A binder for this site on the DUF1870 domain-containing protein from Gilliamella faced a mixed chemical problem. The largely helical surface interleaved leucine, isoleucine and aromatic side chains with acidic and basic ones, so nonpolar patches had to be covered without leaving the neighboring charges poorly accommodated. All structures and outcomes were computational, so changes in binding were predicted, not measured.

Target sequence: MTNIELKALRRLFFLDVADAATYIGKCSKRAWQYWESGSRKISDDVINIMNKLKEERTELLLLLQTDNLFSNLVYSRLIDSVKAELYSKGFIDKIIY

Starting binder, an 87-residue minibinder with three helices: DDDDDDSEAGALVRRVVRRLKTAMDNGLITVDDAVDYARRLRRRNARIVRAYLKRKGDEDAELKAAVFLRMLKRQAAKIIRLVRALA

The two are predicted to dock like this:
């Protein structure tokens, strides 16, 4: 694993250097910076866990679905708008949720 | 390190923000609705991550949870910042 690949994977996980050092490297922010700069050889333990995290992130992406939540949000707002208009025009007696 | 990028890392956030912006621009949802969606998305995805890690059951489960749940937190925070900036 190159220093460029390490940085790219950290950014793929949305981690800043401090978080990556704390949660993955169990090291100081400075030590992690040395790995990303290429000034020091990356720990074999970090290489192994980063590759494992990359694989499992890919598996998780298949499980994470967002379409139902977004569609439900939009649909609910459209229905509420229709109900409010019907109520204001006297077609229904109260707004039903 | 936090600059907007066109990489794979930013693509998911940009897709969600684009969908929310389109819905806000068309008057279908408010900015508050978009913020609530981002928070609900984080909570749903956190449940999925925890269930996945429980099924895997390996010795790295706590490290992986810290990484993936933190990732979901930061993604949601970025979505919220961007939709508020667009409103």
């Amino acid at each position: 694993m190159t220093n460029i690949e390490l940085k790219a994977l950290r950014r793929l996980f949305f981690l800043d250097v401090a978080d990556a050092a704390t949660y993955i490297g169990k090291c100081s922010k400075r030590a992690w910076q040395y790995w990303e700069s290429g000034s020091r050889k990356i720990s074999d333990d970090v290489i192994n866990i980063m590759n494992k995290l990359k694989e499992e992130r890919t598996e998780l992406l298949l499980l994470l679905q967002t379409d139902n939540l977004f569609s439900n949000l939009v649909y609910s707002r459209l229905i509420d708008s229709v109900k409010a208009e019907l109520y204001s025009k006297g077609f229904i007696d109260k707004i039903i949720y | 390190d936090d600059d907007d990028d066109d990489s794979e890392a930013g693509a998911l956030v940009r897709r969600v923000v684009r969908r929310l912006k389109t819905a806000m621009d068309n008057g279908l949802i408010t900015v508050d609705d978009a913020v609530d969606y981002a928070r609900r998305l984080r909570r749903r995805n956190a449940r999925i991550v925890r269930a996945y890690l429980k099924r895997k059951g390996d010795e790295d489960a706590e490290l992986k949870a810290a990484v993936f749940l933190r990732m979901l937190k930061r993604q949601a925070a970025k979505i919220i910042r961007l939709v508020r900036a667009l409103a």

Each trial introduced mutations into the current lead and was compared with it.

## Trial 1: Y52L

Y52L, in binder helix 2, ranked far worse. Tyr52 had lain against target Glu56, Glu59, Leu60 and Leu63 and hydrogen-bonded to Glu59, whereas the variant could not be placed reliably. Leucine offered neither a broad ring nor a hydroxyl, and this partly acidic, partly nonpolar patch probably made use of both.

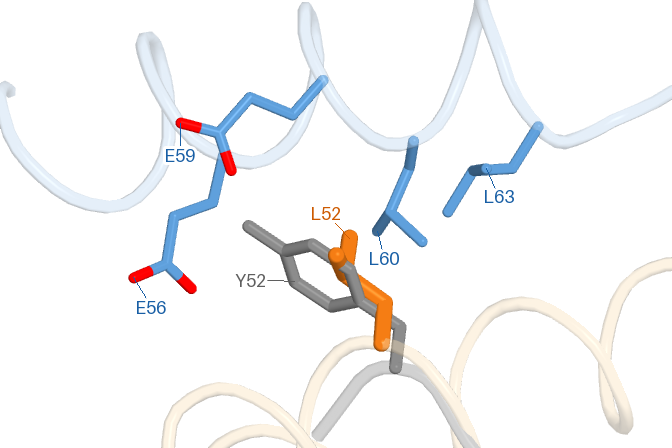
Y52L overlaid on the lead's pose near target Glu56, Glu59, Leu60 and Leu63, with the old side chain gray, the new one orange and target residues blue. In every panel, a dashed line is a polar contact in that particular model; a bond that most other predictions lack is treated as absent in the text.

## Trial 2: R19M/Q75V

R19M/Q75V was strongly disfavored by the calculation. Arg19 in helix 1 had touched target Phe70, and Gln75 in helix 3 had touched target Phe14. Despite placing nonpolar side chains beside these rings, the variant had no dependable binding mode, and neither mutation could be singled out.

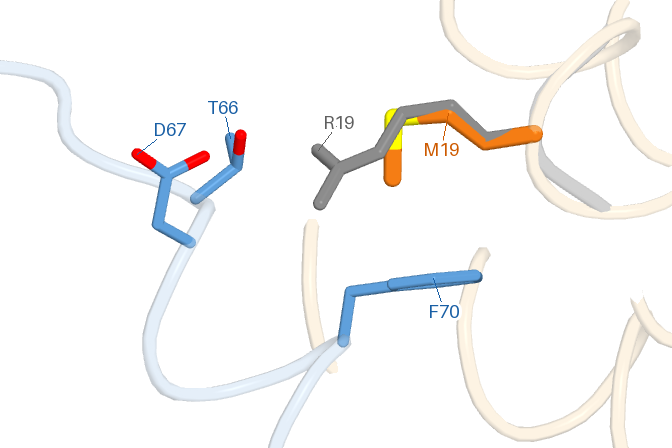
R19M overlaid on the lead's pose beside target Thr66, Asp67 and Phe70.

## Trial 3: Y52Q/Q75E

With Y52Q/Q75E, predicted affinity decreased sharply and the pose became uncertain. Glutamine at 52 could still donate hydrogen bonds but lacked the ring that had covered target Leu60 and Leu63, while Glu75 put a charge beside target Phe14. Either could have contributed, although the outcome echoed the earlier loss of Tyr52.

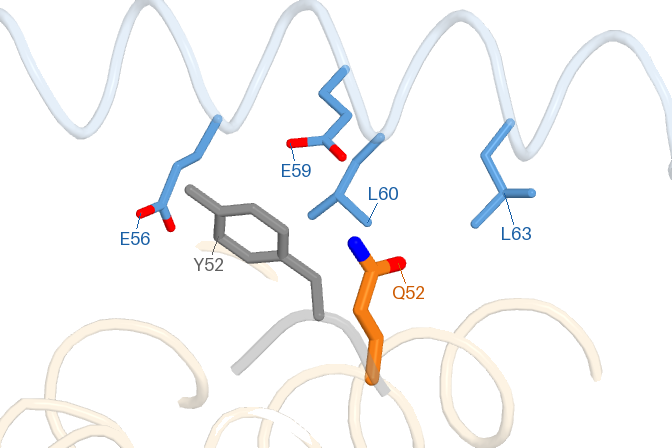
Y52Q with target Glu56, Glu59, Leu60 and Leu63.

## Trial 4: R74N

R74N, in helix 3, ranked higher and became the current lead. Arg74 had rested on target Phe14, hydrogen-bonded to its backbone and formed salt bridges with target Asp16 and Asp19. Asn74 kept only the backbone bond, and binder Asp1 also lost its salt bridge to target Arg10. The contacts did not explain the gain, though a short amide may have made the same bond at a lower cost in flexibility.

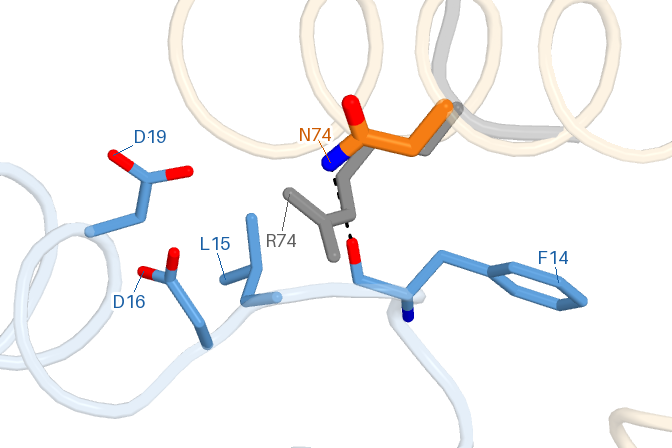
R74N with target Phe14, Leu15, Asp16 and Asp19.

## Trial 5: M71F

M71F ranked far lower. Met71 in helix 3 had fitted against target Phe13 and Phe14, but with phenylalanine no trustworthy complex emerged. A flexible methionine can mold itself to neighboring rings, and the wider, rigid replacement may have been too bulky.

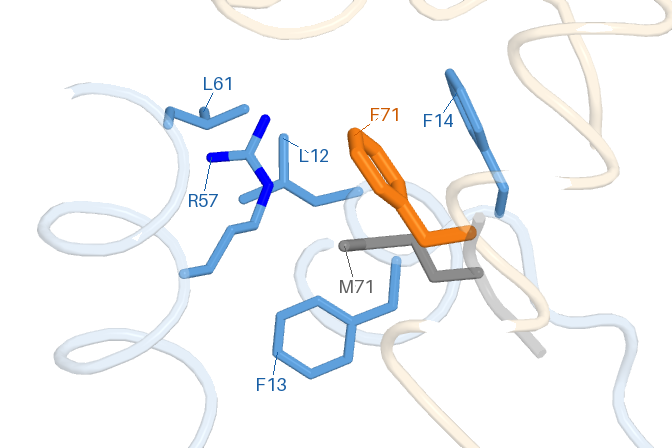
M71F with target Leu12, Phe13, Phe14, Arg57 and Leu61.

## Trial 6: K64D

K64D caused a large decrease in predicted affinity. Lys64 in helix 3 had reached across target Leu53 to form a salt bridge with target Glu56. Aspartate shortened that reach and set acid near acid, which plausibly explained why the variant found no well-defined position.

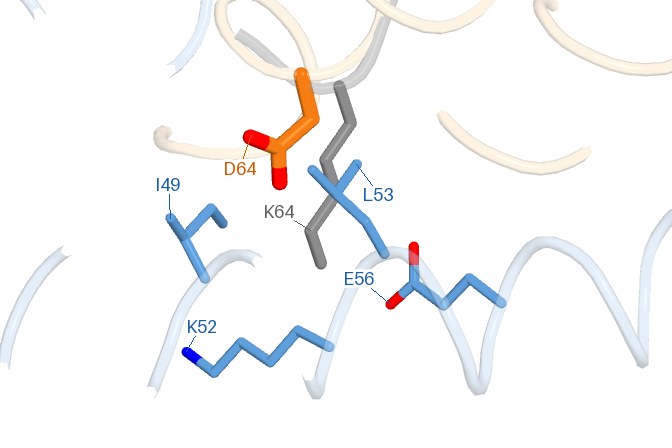
K64D overlaid on the lead's pose near target Ile49, Lys52, Leu53 and Glu56.

## Trial 7: L28Y/R44E/M71Y

The calculation heavily disfavored L28Y/R44E/M71Y. In the current lead, loop residue Leu28 touched target Leu78, Arg44 in helix 2 touched target Asp67, and Met71 met target Phe13 and Phe14. The variant's placement was unreliable. Charge repulsion at 44 and another ring at 71 were both plausible causes, but the mutations could not be separated.

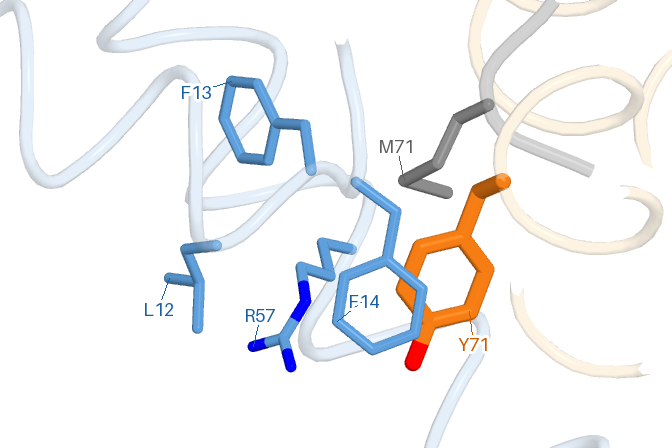
M71Y with target Leu12, Phe13, Phe14 and Arg57.

## Trial 8: R44L/R70Y

R44L/R70Y ranked much worse. Arg70 in helix 3 had lain along target Leu15 and Tyr23 and paired with target Asp19, while Arg44 adjoined target Asp67. The variant gave no credible docking geometry, perhaps because it removed positive charge beside both aspartates.

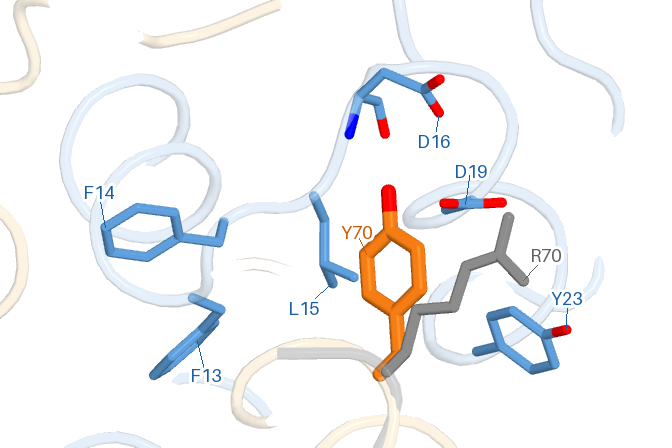
R70Y overlaid on the lead's pose near target Phe14, Leu15, Asp19 and Tyr23.

## Trial 9: A9Y

After A9Y, in helix 1, the modelled interaction got weaker. Tyr9 kept the alanine's contacts with target Leu12 and Phe14 and also reached target Arg11, but neighboring binder Glu8 lost its salt bridge to target Arg57. The ring may have disturbed a close approach that alanine allowed.

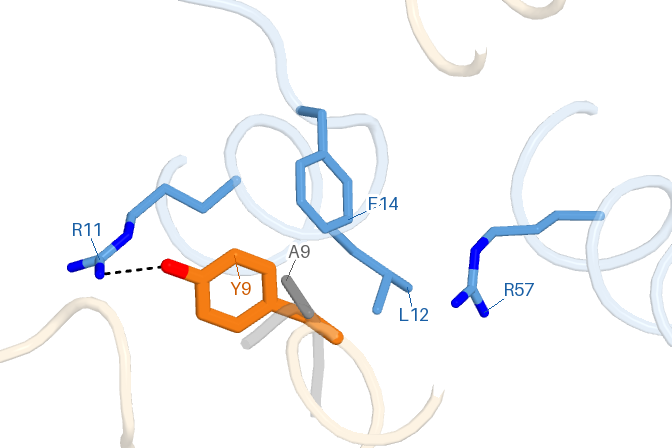
A9Y with target Arg11, Leu12, Phe14 and Arg57.

## Trial 10: R19K/L20Y

R19K/L20Y, in helix 1, left the ranking essentially unchanged and was not retained. Lys19 exchanged the arginine's contact with target Phe70 for a salt bridge to target Asp67. Tyr20 touched Phe70 as leucine had, and binder Ile29 now reached it too. The ring thus stayed covered, with no evident net benefit.

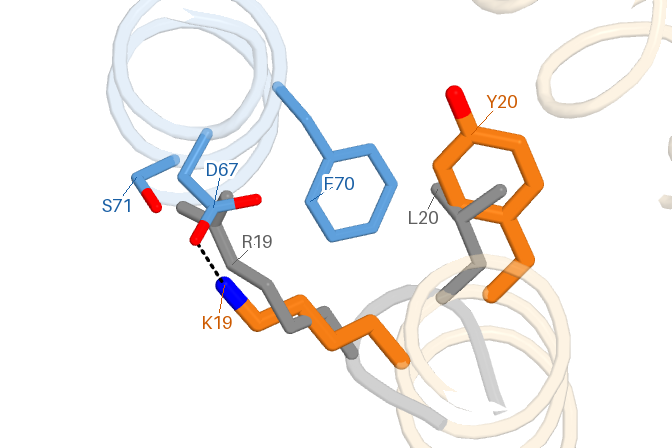
R19K/L20Y with target Asp67, Phe70 and Ser71.

## Trial 11: L20M/K64N/V67I

L20M/K64N/V67I ranked lower. Met20 preserved contact with target Phe70, but Asn64 replaced the salt bridge to target Glu56 with a hydrogen bond. In helix 3, Ile67 kept target Leu53 and gained Tyr23 while losing the valine's contacts with Phe13 and Ile24. Binder Lys56 also lost its pairing with target Glu59 and approached target Lys52. Poorer charge matching was one possible cause.

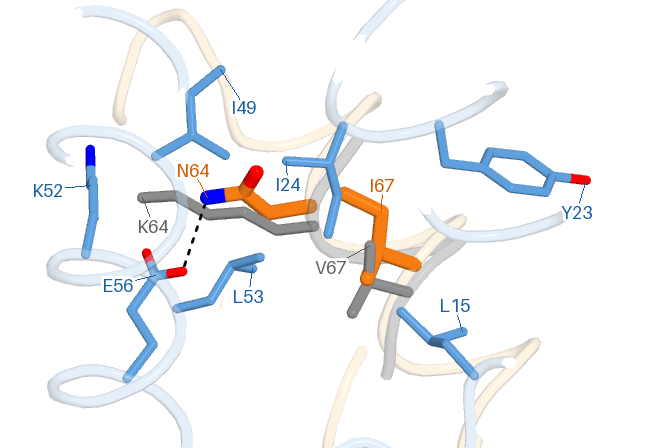
K64N/V67I with target Tyr23, Ile24, Lys52, Leu53 and Glu56.

## Trial 12: R19Y/V67I

For R19Y/V67I, the modelled interaction became much weaker. Tyr19 made no persistent contact where arginine had touched target Phe70, and binder Tyr37 lost that ring too. Ile67 retained target Ile24 and Leu53 but again lost Phe13, hinting that its extra carbon fitted poorly, although it was never tested alone.

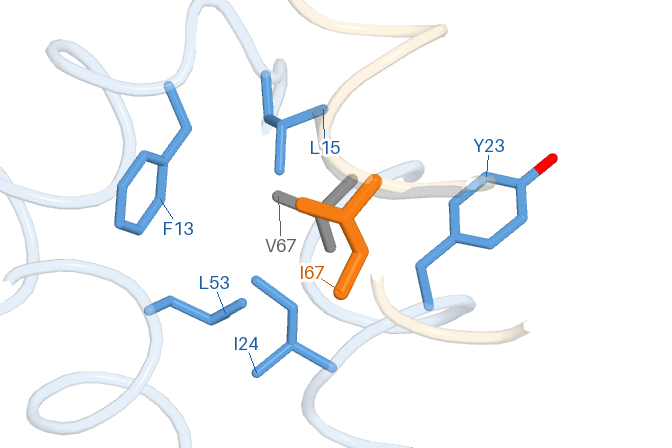
V67I with target Phe13, Leu15, Tyr23, Ile24 and Leu53.

## Trial 13: L53F/L63Q

L53F/L63Q increased predicted affinity and was carried forward. In helix 2, binder Leu53 had only grazed target Glu56, whereas Phe53 lay against both Glu56 and Leu60. In helix 3, Gln63 gave up the leucine's contact with target Leu53, kept Ile49, reached Lys26 and hydrogen-bonded to the backbone of target Tyr23 and Ile24. Fuller nonpolar coverage and newly satisfied backbone groups could each have helped.

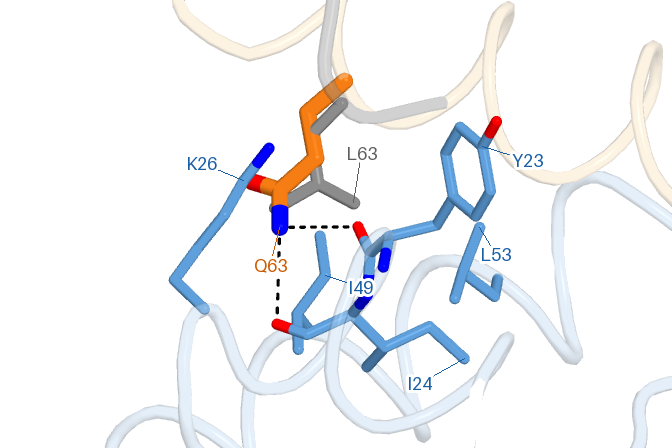
L63Q with target Tyr23, Ile24, Lys26, Ile49 and Leu53.

## Trial 14: D33E/Y37I

D33E/Y37I, in helix 2, ranked about level with the current lead, which was kept. Glu33 reproduced the aspartate's salt bridge to target Arg77. Ile37 held target Phe70 and Leu73 but lost the tyrosine's contact with Leu69. An acid and a nonpolar side chain thus appeared to fill much the same roles as before.

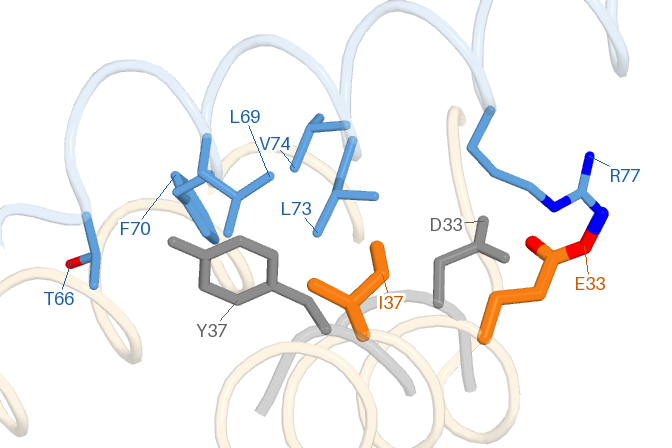
D33E/Y37I with target Leu69, Phe70, Leu73 and Arg77.

## Trial 15: R19K/Y37I/R40E

R19K/Y37I/R40E was favored by the calculation and became the current lead. Lys19 maintained the contacts that Arg19 by then made with target Asp67 and Phe70. Ile37 lost target Leu69 but touched Phe70, Leu73, Val74 and Arg77. In helix 2, Arg40 had scarcely reached target Leu69, whereas Glu40 rested on Leu73. Elsewhere, binder Asp2 and Arg15 gained salt bridges to target Arg10 and Asp67. R19K and Y37I had each appeared in neutral pairs, which pointed to R40E or the combination without isolating either.

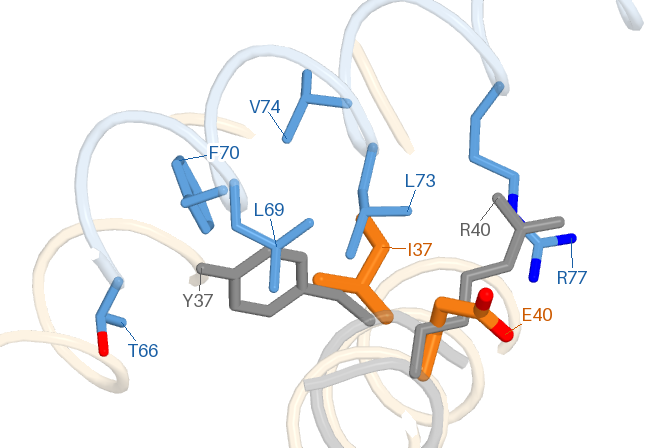
Y37I/R40E with target Leu69, Phe70, Leu73, Val74 and Arg77.

## Trial 16: R70L

R70L decreased predicted affinity. Leucine still touched target Leu15, Asp19 and Tyr23 but could not form the arginine's salt bridge to Asp19. A hydrogen bond that binder Asn74 had acquired to the same aspartate disappeared too. The carboxylate was probably left covered without adequate polar partners.

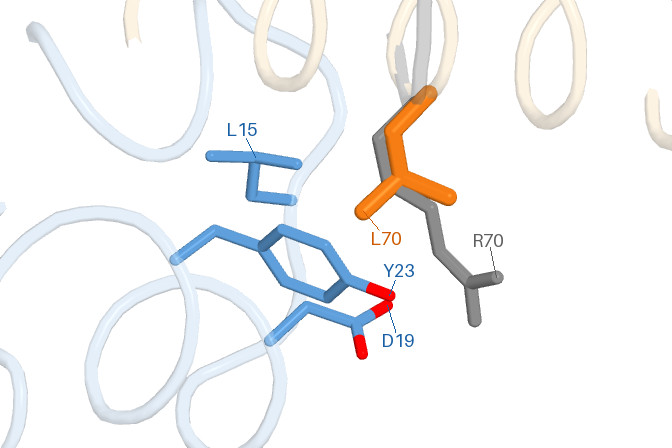
R70L with target Leu15, Asp19 and Tyr23.

## Trial 17: E40M

The calculation disfavored E40M. Methionine touched target Leu73 just as glutamate had, so the contacts did not account for the decline. Glu40 may have offered longer-range attraction to target Arg77, or favorable interactions within the arginine-rich binder helix.

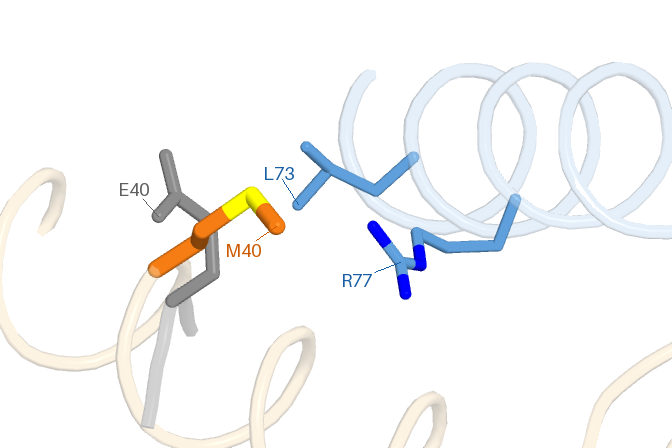
E40M with target Leu73 and Arg77.

## Trial 18: E40I

E40I ranked far worse. Ile40 touched target Val82 instead of Leu73, binder Ile37 also lost Leu73, and the salt bridges from binder Asp2 and Lys19 to target Arg10 and Asp67 vanished. Besides removing the charge, the β-branched side chain may have shifted how helix 2 sat on the target.

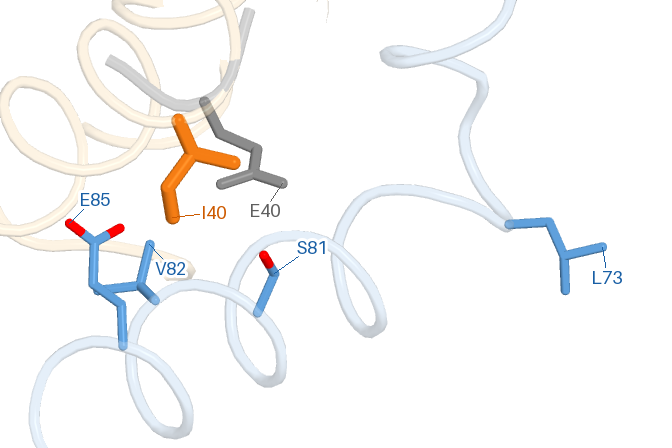
E40I with target Leu73, Ser81, Val82 and Glu85.

## Final design and preferences of the site

The best design came from trial 15 and carried R19K/Y37I/R40E/L53F/L63Q/R74N. It ranked far better than the start, and its interface was predicted with confidence.

Final sequence: DDDDDDSEAGALVRRVVRKLKTAMDNGLITVDDAVDIARELRRRNARIVRAYFKRKGDEDAEQKAAVFLRMLKNQAAKIIRLVRALA

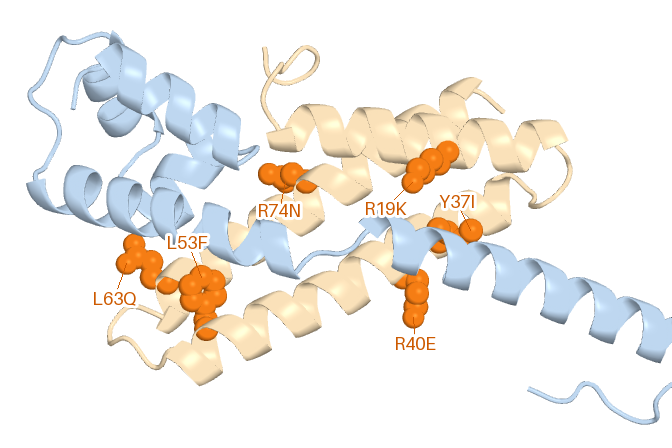
The final complex, with the target pale blue, the binder pale orange and side chains that differ from the start shown as orange spheres.

The predictions favored closely fitted nonpolar contacts bordered by matching polar groups. Single mutations gave the clearest evidence. The preferred binder residues were tyrosine at 52 against target Glu59 and Leu60, flexible methionine at 71 beside target Phe13, and small alanine at 9 beside target Phe14. Lys64 and Arg70 supplied long, basic side chains for target Glu56 and Asp19. A short amide at 74 suited the backbone of target Phe14, and glutamate at 40 outranked both nonpolar replacements.

Combined mutations supported, less directly, phenylalanine at 53 over target Leu60, glutamine at 63 against the backbone of target Tyr23 and Ile24, and retention of Val67. Around target Asp67 and Phe70, the calculation accepted arginine or lysine at 19 and tyrosine or isoleucine at 37, while either acid at 33 paired with target Arg77.

The predictions argued against rings at 9 or 71, loss of Tyr52, an acid at 64, and nonpolar substitutes for Glu40 or Arg70. Added bulk or hydrophobicity was no dependable route to higher predicted affinity, even beside the target's own nonpolar residues.